Editing a minibinder against a Bacillaceae sterol-binding domain-containing protein

The target was a sterol-binding domain-containing protein from Bacillaceae.

Target sequence: MTSAIENYTIQEISKKTATLMNEQPGPIKELGITYQFTIIDEDYAFQMHFDHGVVTVHEELSYEPACTLFLSGKSFKKLLIGQLNGTAAYMMGKLKVNGSLVHAIKMEGLLRQYELGRYFEK

Starting binder: SEEERARKIVELFIKLAKEIKEEDDKIAMDLLIENFVEVVEEGGFSSKFEELFEEAYEKMKKLQ

Here is the predicted structure of the unmutated complex.
């Protein structure tokens, strides 16, 4: 089944993802970390702030992130629905990371647990 | 070169596996190993690198 995630803006995706995670907080119950996503071809960045079962989205970038992912909007959408091999993308320069690459792998695993592609089919 | 690319892949994945093991994150380790297999299978490497990749795979599995 093919996701229609390309029909969504990054802002729509980030907010819907946070809503879905907050509705099913099991995988984020033990997280206490902030990730930043900088979308290099859209002049847009946001943070996902995880606090023990709750995630919030912050466009003001007010937290100090443990990990910042720099990627195109297309790559972000692929990562979100589990279609981007993050380590391969890093080796190819499609993904840049400030902070721990281990945290980037953990985020990839978290996103795959939610199987988010189903929620962007319309 | 093909050999240099193969060795850099192995070096990166082994380094990451050791770092993930220190944090005892089983989900991240499983994903890393799955991503390694995908990189190797899609990489178009000649069969002479099979032993190199098998040794790396076994090392990561031992950390798992």
């Amino acid at each position: 089944m093919t996701s229609a995630i390309e029909n969504y803006t990054i802002q729509e995706i980030s907010k819907k993802t946070a809503t879905l995670m907050n509705e099913q907080p099991g995988p984020i119950k033990e997280l206490g970390i902030t990730y930043q996503f900088t979308i290099i071809d859209e002049d847009y960045a946001f943070q996902m702030h995880f606090d023990h079962g709750v995630v919030t989205v912050h466009e003001e970038l007010s937290y100090e992130p443990a990990c910042t992912l720099f990627l195109s909007g297309k790559s972000f959408k692929k990562l979100l629905i589990g279609q981007l091999n993050g380590t391969a993308a890093y080796m190819m320069g499609k993904l840049k990371v400030n902070g721990s690459l281990v945290h980037a792998i953990k985020m990839e695993g978290l996103l795959r647990q939610y199987e988010l592609g189903r929620y962007f089919e319309k | 070169s093909e050999e240099e690319r193969a060795r850099k892949i192995v070096e990166l994945f082994i380094k990451l596996a050791k770092e993930i093991k220190e944090e005892d994150d089983k989900i991240a380790m499983d994903l890393l190993i799955e991503n390694f297999v995908e990189v190797v299978e899609e990489g178009g490497f000649s069969s002479k690198f099979e032993e190199l990749f098998e040794e790396a795979y076994e090392k990561m599995k031992k950390l798992q």

All structures and outcomes here are computer predictions, untested by experiment.

The first candidate carried L16M in the binder's first helix, and its predicted affinity was lower than the starting design's. Methionine kept leucine's contacts with target L101 and I105, but binder I20 lost I105 while binder L31 gained it. Branched leucine may fit this hydrophobic patch better than a flexible chain. The starting design remained the current lead.

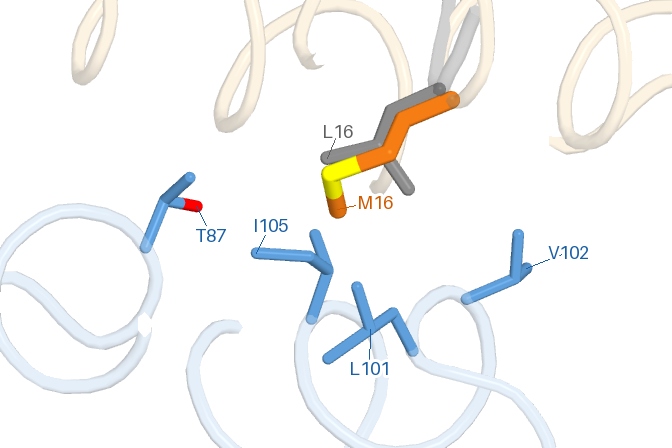
L16M beside target T87, L101, V102 and I105, with the old side chain gray, the new one orange and target residues blue. The close-ups each come from a single predicted structure, whose polar contacts are dashed; the text counts only contacts that most of the models share.

L12T, E23K and I27Y together were predicted to be strongly deleterious. T12 still met target M91, and Y27 hydrogen-bonded to the backbone of target G109, but the salt bridge from position 23 to target K106 disappeared. Putting lysine near lysine is a plausible cause, though the edits were not tested separately.

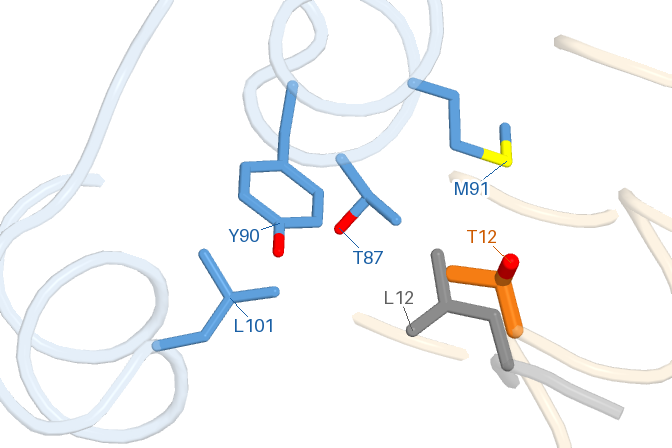
L12T with target T87, Y90, M91 and L101.

I20Y, in the first helix, scored far below the current lead. Isoleucine had rested against target V102 and I105, whereas the tyrosine variant could not be placed reliably. The large ring may not fit there.

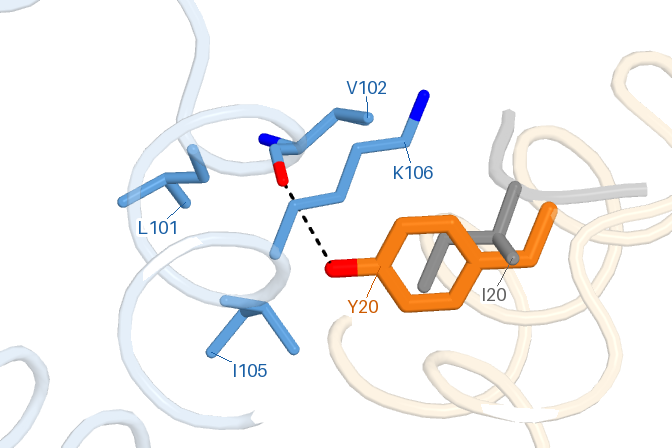
I20Y with target L101, V102, I105 and K106.

Predicted affinity was much lower with D25E, L31V and E34R. In the loop, E25 kept the salt bridge to target K106, although binder E23 lost its own. V31 traded target R112 for I105, and R34 put a positive charge beside R112. Repulsion and the smaller side chain at 31 could both have contributed.

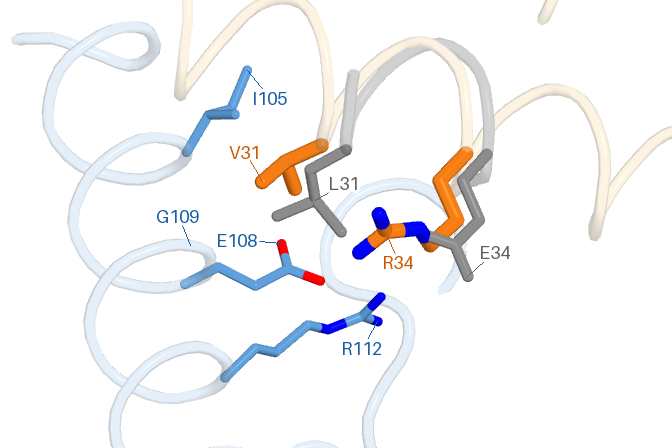
L31V and E34R with target I105, E108, G109 and R112.

Combining I9H, I27Q and L31D was computed to be highly unfavorable. H9 stayed against target M91, but Q27 lost isoleucine's faint contact with target G109 and Q113. D31 only grazed the target, where leucine had lain along E108 and R112. Those charged residues have greasy stems, which probably suit a hydrophobic neighbor.

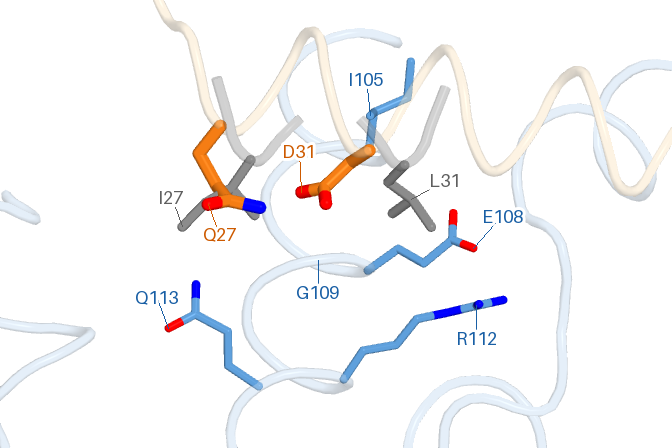
L31D and I27Q with target I105, E108, G109, R112 and Q113.

N35Q, in the second helix, was predicted to be beneficial and became the current lead. Glutamine kept asparagine's hydrogen bonds to target E108 and the backbone of N85, and added one to target T87. The extra methylene presumably let the neutral amide reach further across this polar patch.

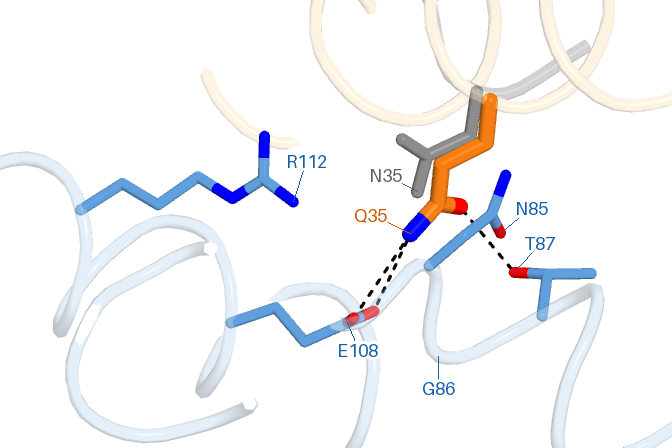
N35Q with target N85, G86, T87, E108 and R112.

The loop edit D25A was predicted to destabilize the complex severely. Aspartate had formed a salt bridge with target K106, which alanine cannot do, and the variant had no dependable binding arrangement. The charge pair probably mattered, though aspartate may also have supported the loop's shape.

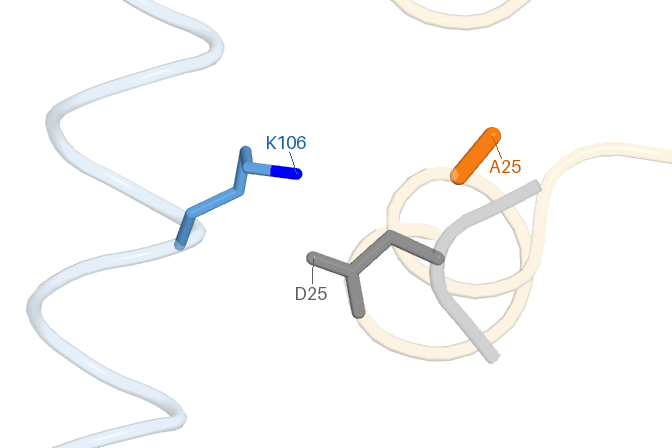
D25A, overlaid on the earlier design's pose, with target K106.

With Q35R, predicted affinity was far lower. Arginine kept the bond to the backbone of target N85 but lost those to T87 and E108, and sat near the like charge of target R112. Binder I9 and L16 also lost their hydrophobic contacts, suggesting a disturbance that spread to the first helix.

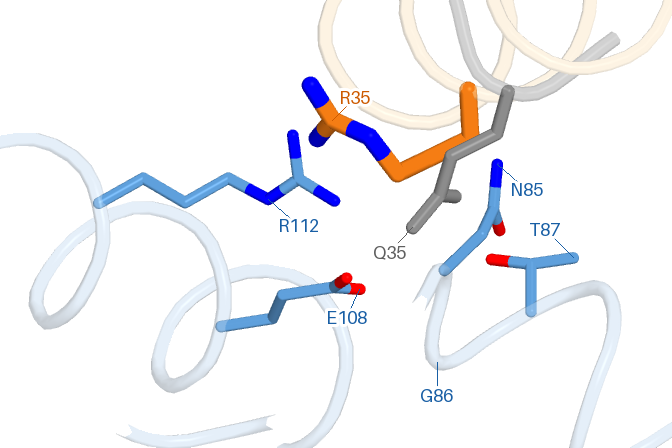
Q35R with target N85, G86, T87, E108 and R112.

A candidate with L16Q, E19Y and Q35M scored well below the current lead and gave no trustworthy model of the complex. It put a polar group where leucine had met target L101 and I105, added a ring beside target V102, and removed the hydrogen-bonding amide at 35. Any of these could have been responsible.

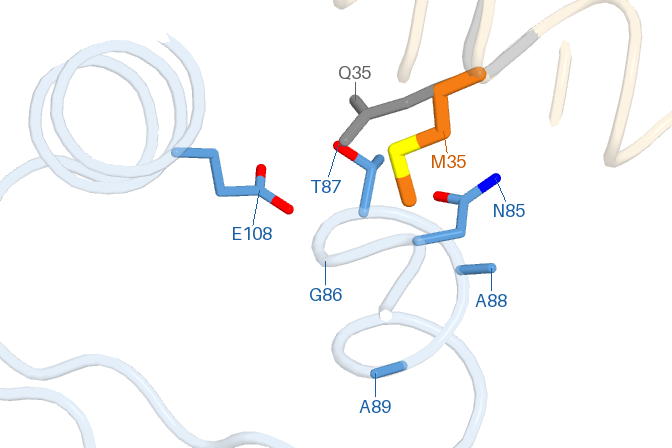
Q35M, overlaid on the earlier design's pose, with target N85, G86, T87, A88, A89 and E108.

I27W, L31Y and Q35E were jointly computed to be very unfavorable. W27 kept the contacts with target G109 and Q113, while Y31 touched more of the target and hydrogen-bonded to E108. However, E35 lost the bond to the backbone of target N85 and faced E108 with a like charge. Binder F13, I20 and V39 also lost contacts, so repulsion or added bulk may have unseated the helices.

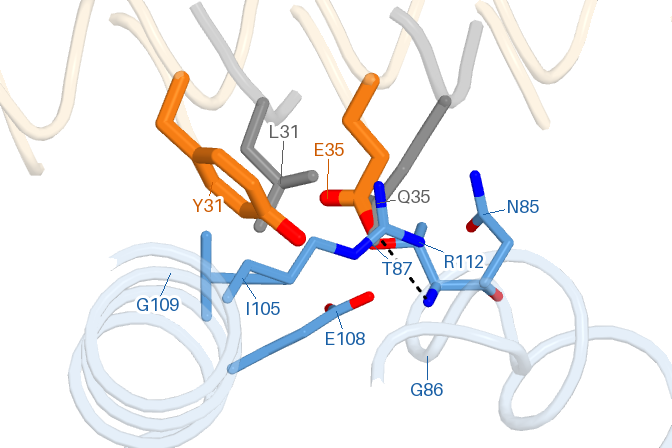
Q35E and L31Y with target N85, G86, T87, I105, E108, G109 and R112.

Predicted affinity was lower for E38I, in the second helix. Glutamate had hydrogen-bonded to target N85, which isoleucine merely brushed. Losing that polar pairing is the simplest explanation.

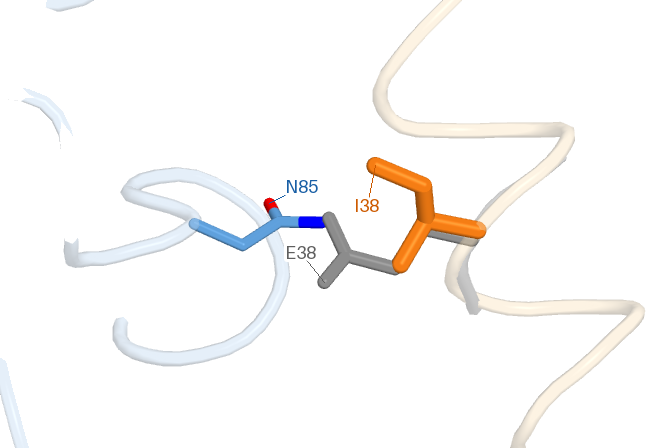
E38I with target N85.

F13H, in the first helix, was predicted to stabilize the complex and was carried forward. Phenylalanine had leaned on target T87 and M91. Histidine gave up M91 but hydrogen-bonded to T87, while binder Q35 lost its bond to that residue. A smaller, polar ring may suit the threonine hydroxyl, although this exchange of bonds does not fully explain the gain.

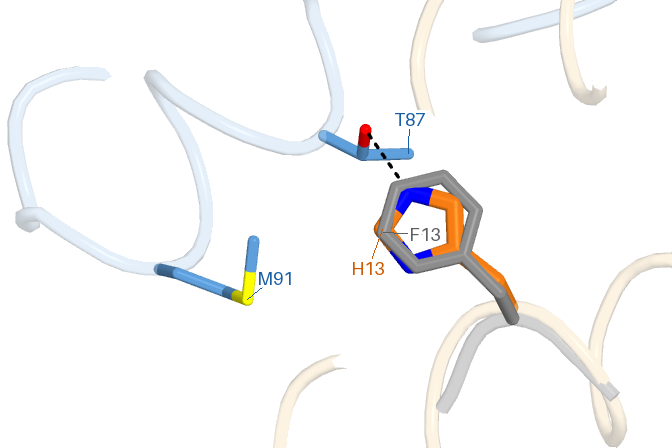
F13H with target T87 and M91.

I27V was predicted to be neutral, leaving the current lead in place. Valine touched target G109 and Q113 just as isoleucine had, so the extra carbon near the start of the second helix apparently added little.

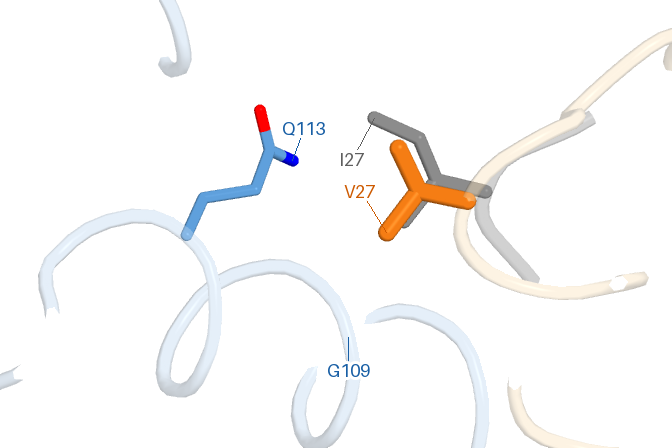
I27V with target G109 and Q113.

Together, L12F, D25T and V39I were predicted to be highly deleterious, and the binder's placement became uncertain. L12 had contacted target Y90 and M91, D25 had paired with target K106, and V39 had met target A88 and M91. Removing the charge at 25 echoed D25A, but crowding from the larger side chains could not be excluded.

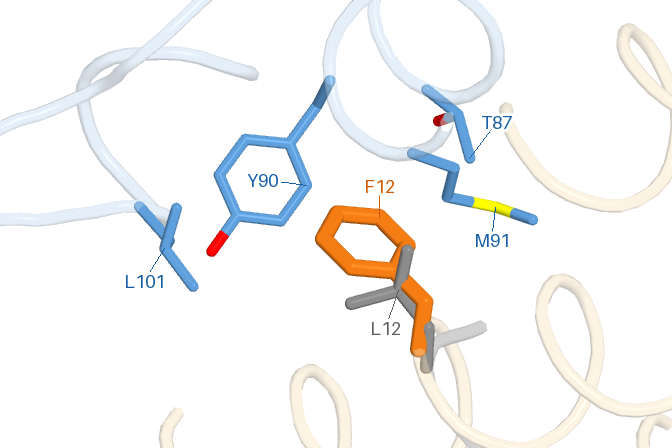
L12F with target T87, Y90, M91 and L101.

D30E left predicted affinity essentially unchanged and was not kept. Neither acid made lasting contact with the target from this second-helix position, and the charge stayed the same.

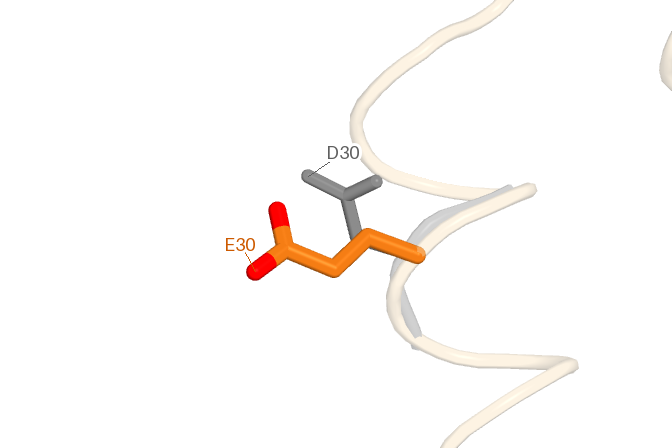
D30E, with no target residue close enough to be drawn.

E38R was computed to be strongly unfavorable. Arginine gained a salt bridge with target E108, but lost the hydrogen bond to target N85 and approached the positive R112. Binder H13 also lost its bond to target T87, and binder E19 and I20 lost contacts. As with E38I, the missing N85 bond may have mattered, here compounded by repulsion.

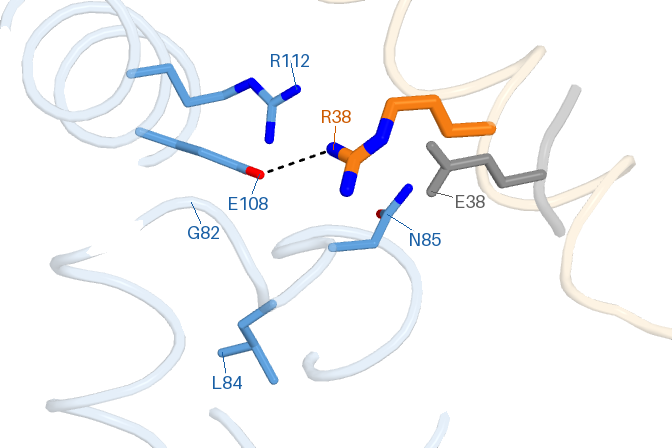
E38R with target G82, L84, N85, E108 and R112.

The candidate with I20L, V39I and K62S scored above the current lead and replaced it. L20 lay against target K106 instead of V102 and I105. I39 kept target A88 and exchanged M91 for N85 and T87, while binder Q35 regained its bond to T87. Position 62, in the third helix, had no persistent target contact before or after. A better fit of the reshaped hydrophobic side chains is plausible, but no single edit could be credited.

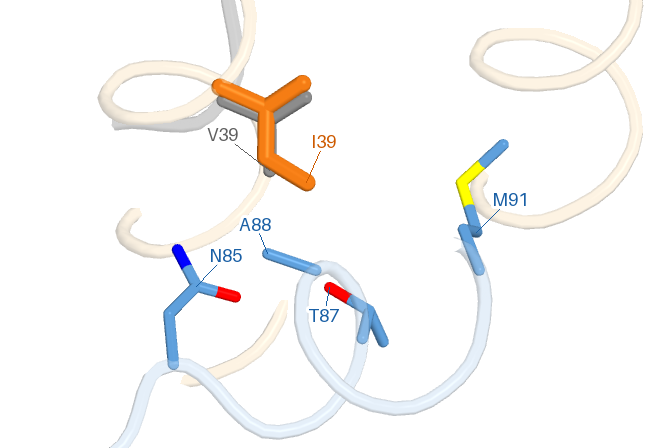
V39I with target N85, T87, A88 and M91.

That candidate was the overall best, carrying F13H, I20L, N35Q, V39I and K62S. Its predicted affinity was far higher than the starting design's, and its interface was modelled with confidence.

Final binder: SEEERARKIVELHIKLAKELKEEDDKIAMDLLIEQFVEIVEEGGFSSKFEELFEEAYEKMKSLQ

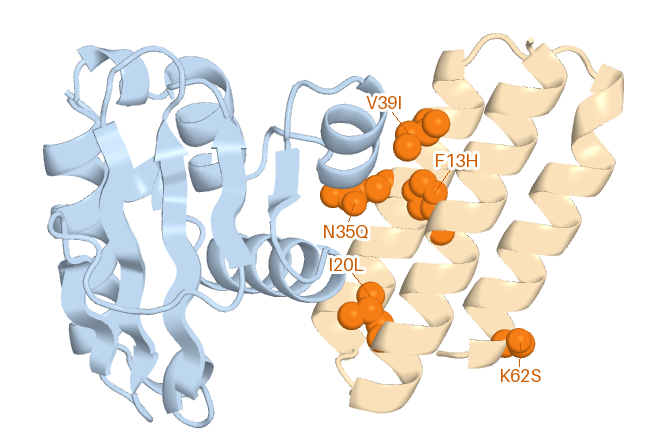
The final complex, with the target pale blue, the binder pale orange and side chains that differ from the start as orange spheres.

For this target, the predictions favored medium-sized aliphatic side chains along the binder's first two helices. In the best design, binder I9 and L12 covered target M91, L16 met L101 and I105, L20 lay against K106, L31 ran along E108 and R112, and I39 sat by T87 and A88. Position 27 accepted isoleucine or valine.

They also favored specific polar partners: histidine at binder position 13 for target T87, glutamine at 35 for N85, T87 and E108, and glutamate at 38 for N85. Acidic binder residues complemented the target's positive charges, with E23 and D25 pairing with K106 and E34 with R112.

The changes to avoid, according to the predictions, were tyrosine at 20, methionine at 16, removing the acid at 25 or 38, and arginine at 35 or 38 near target R112. Positive charges at 23 or 34 and a negative one at 35 also looked risky, though they were tried only alongside other edits.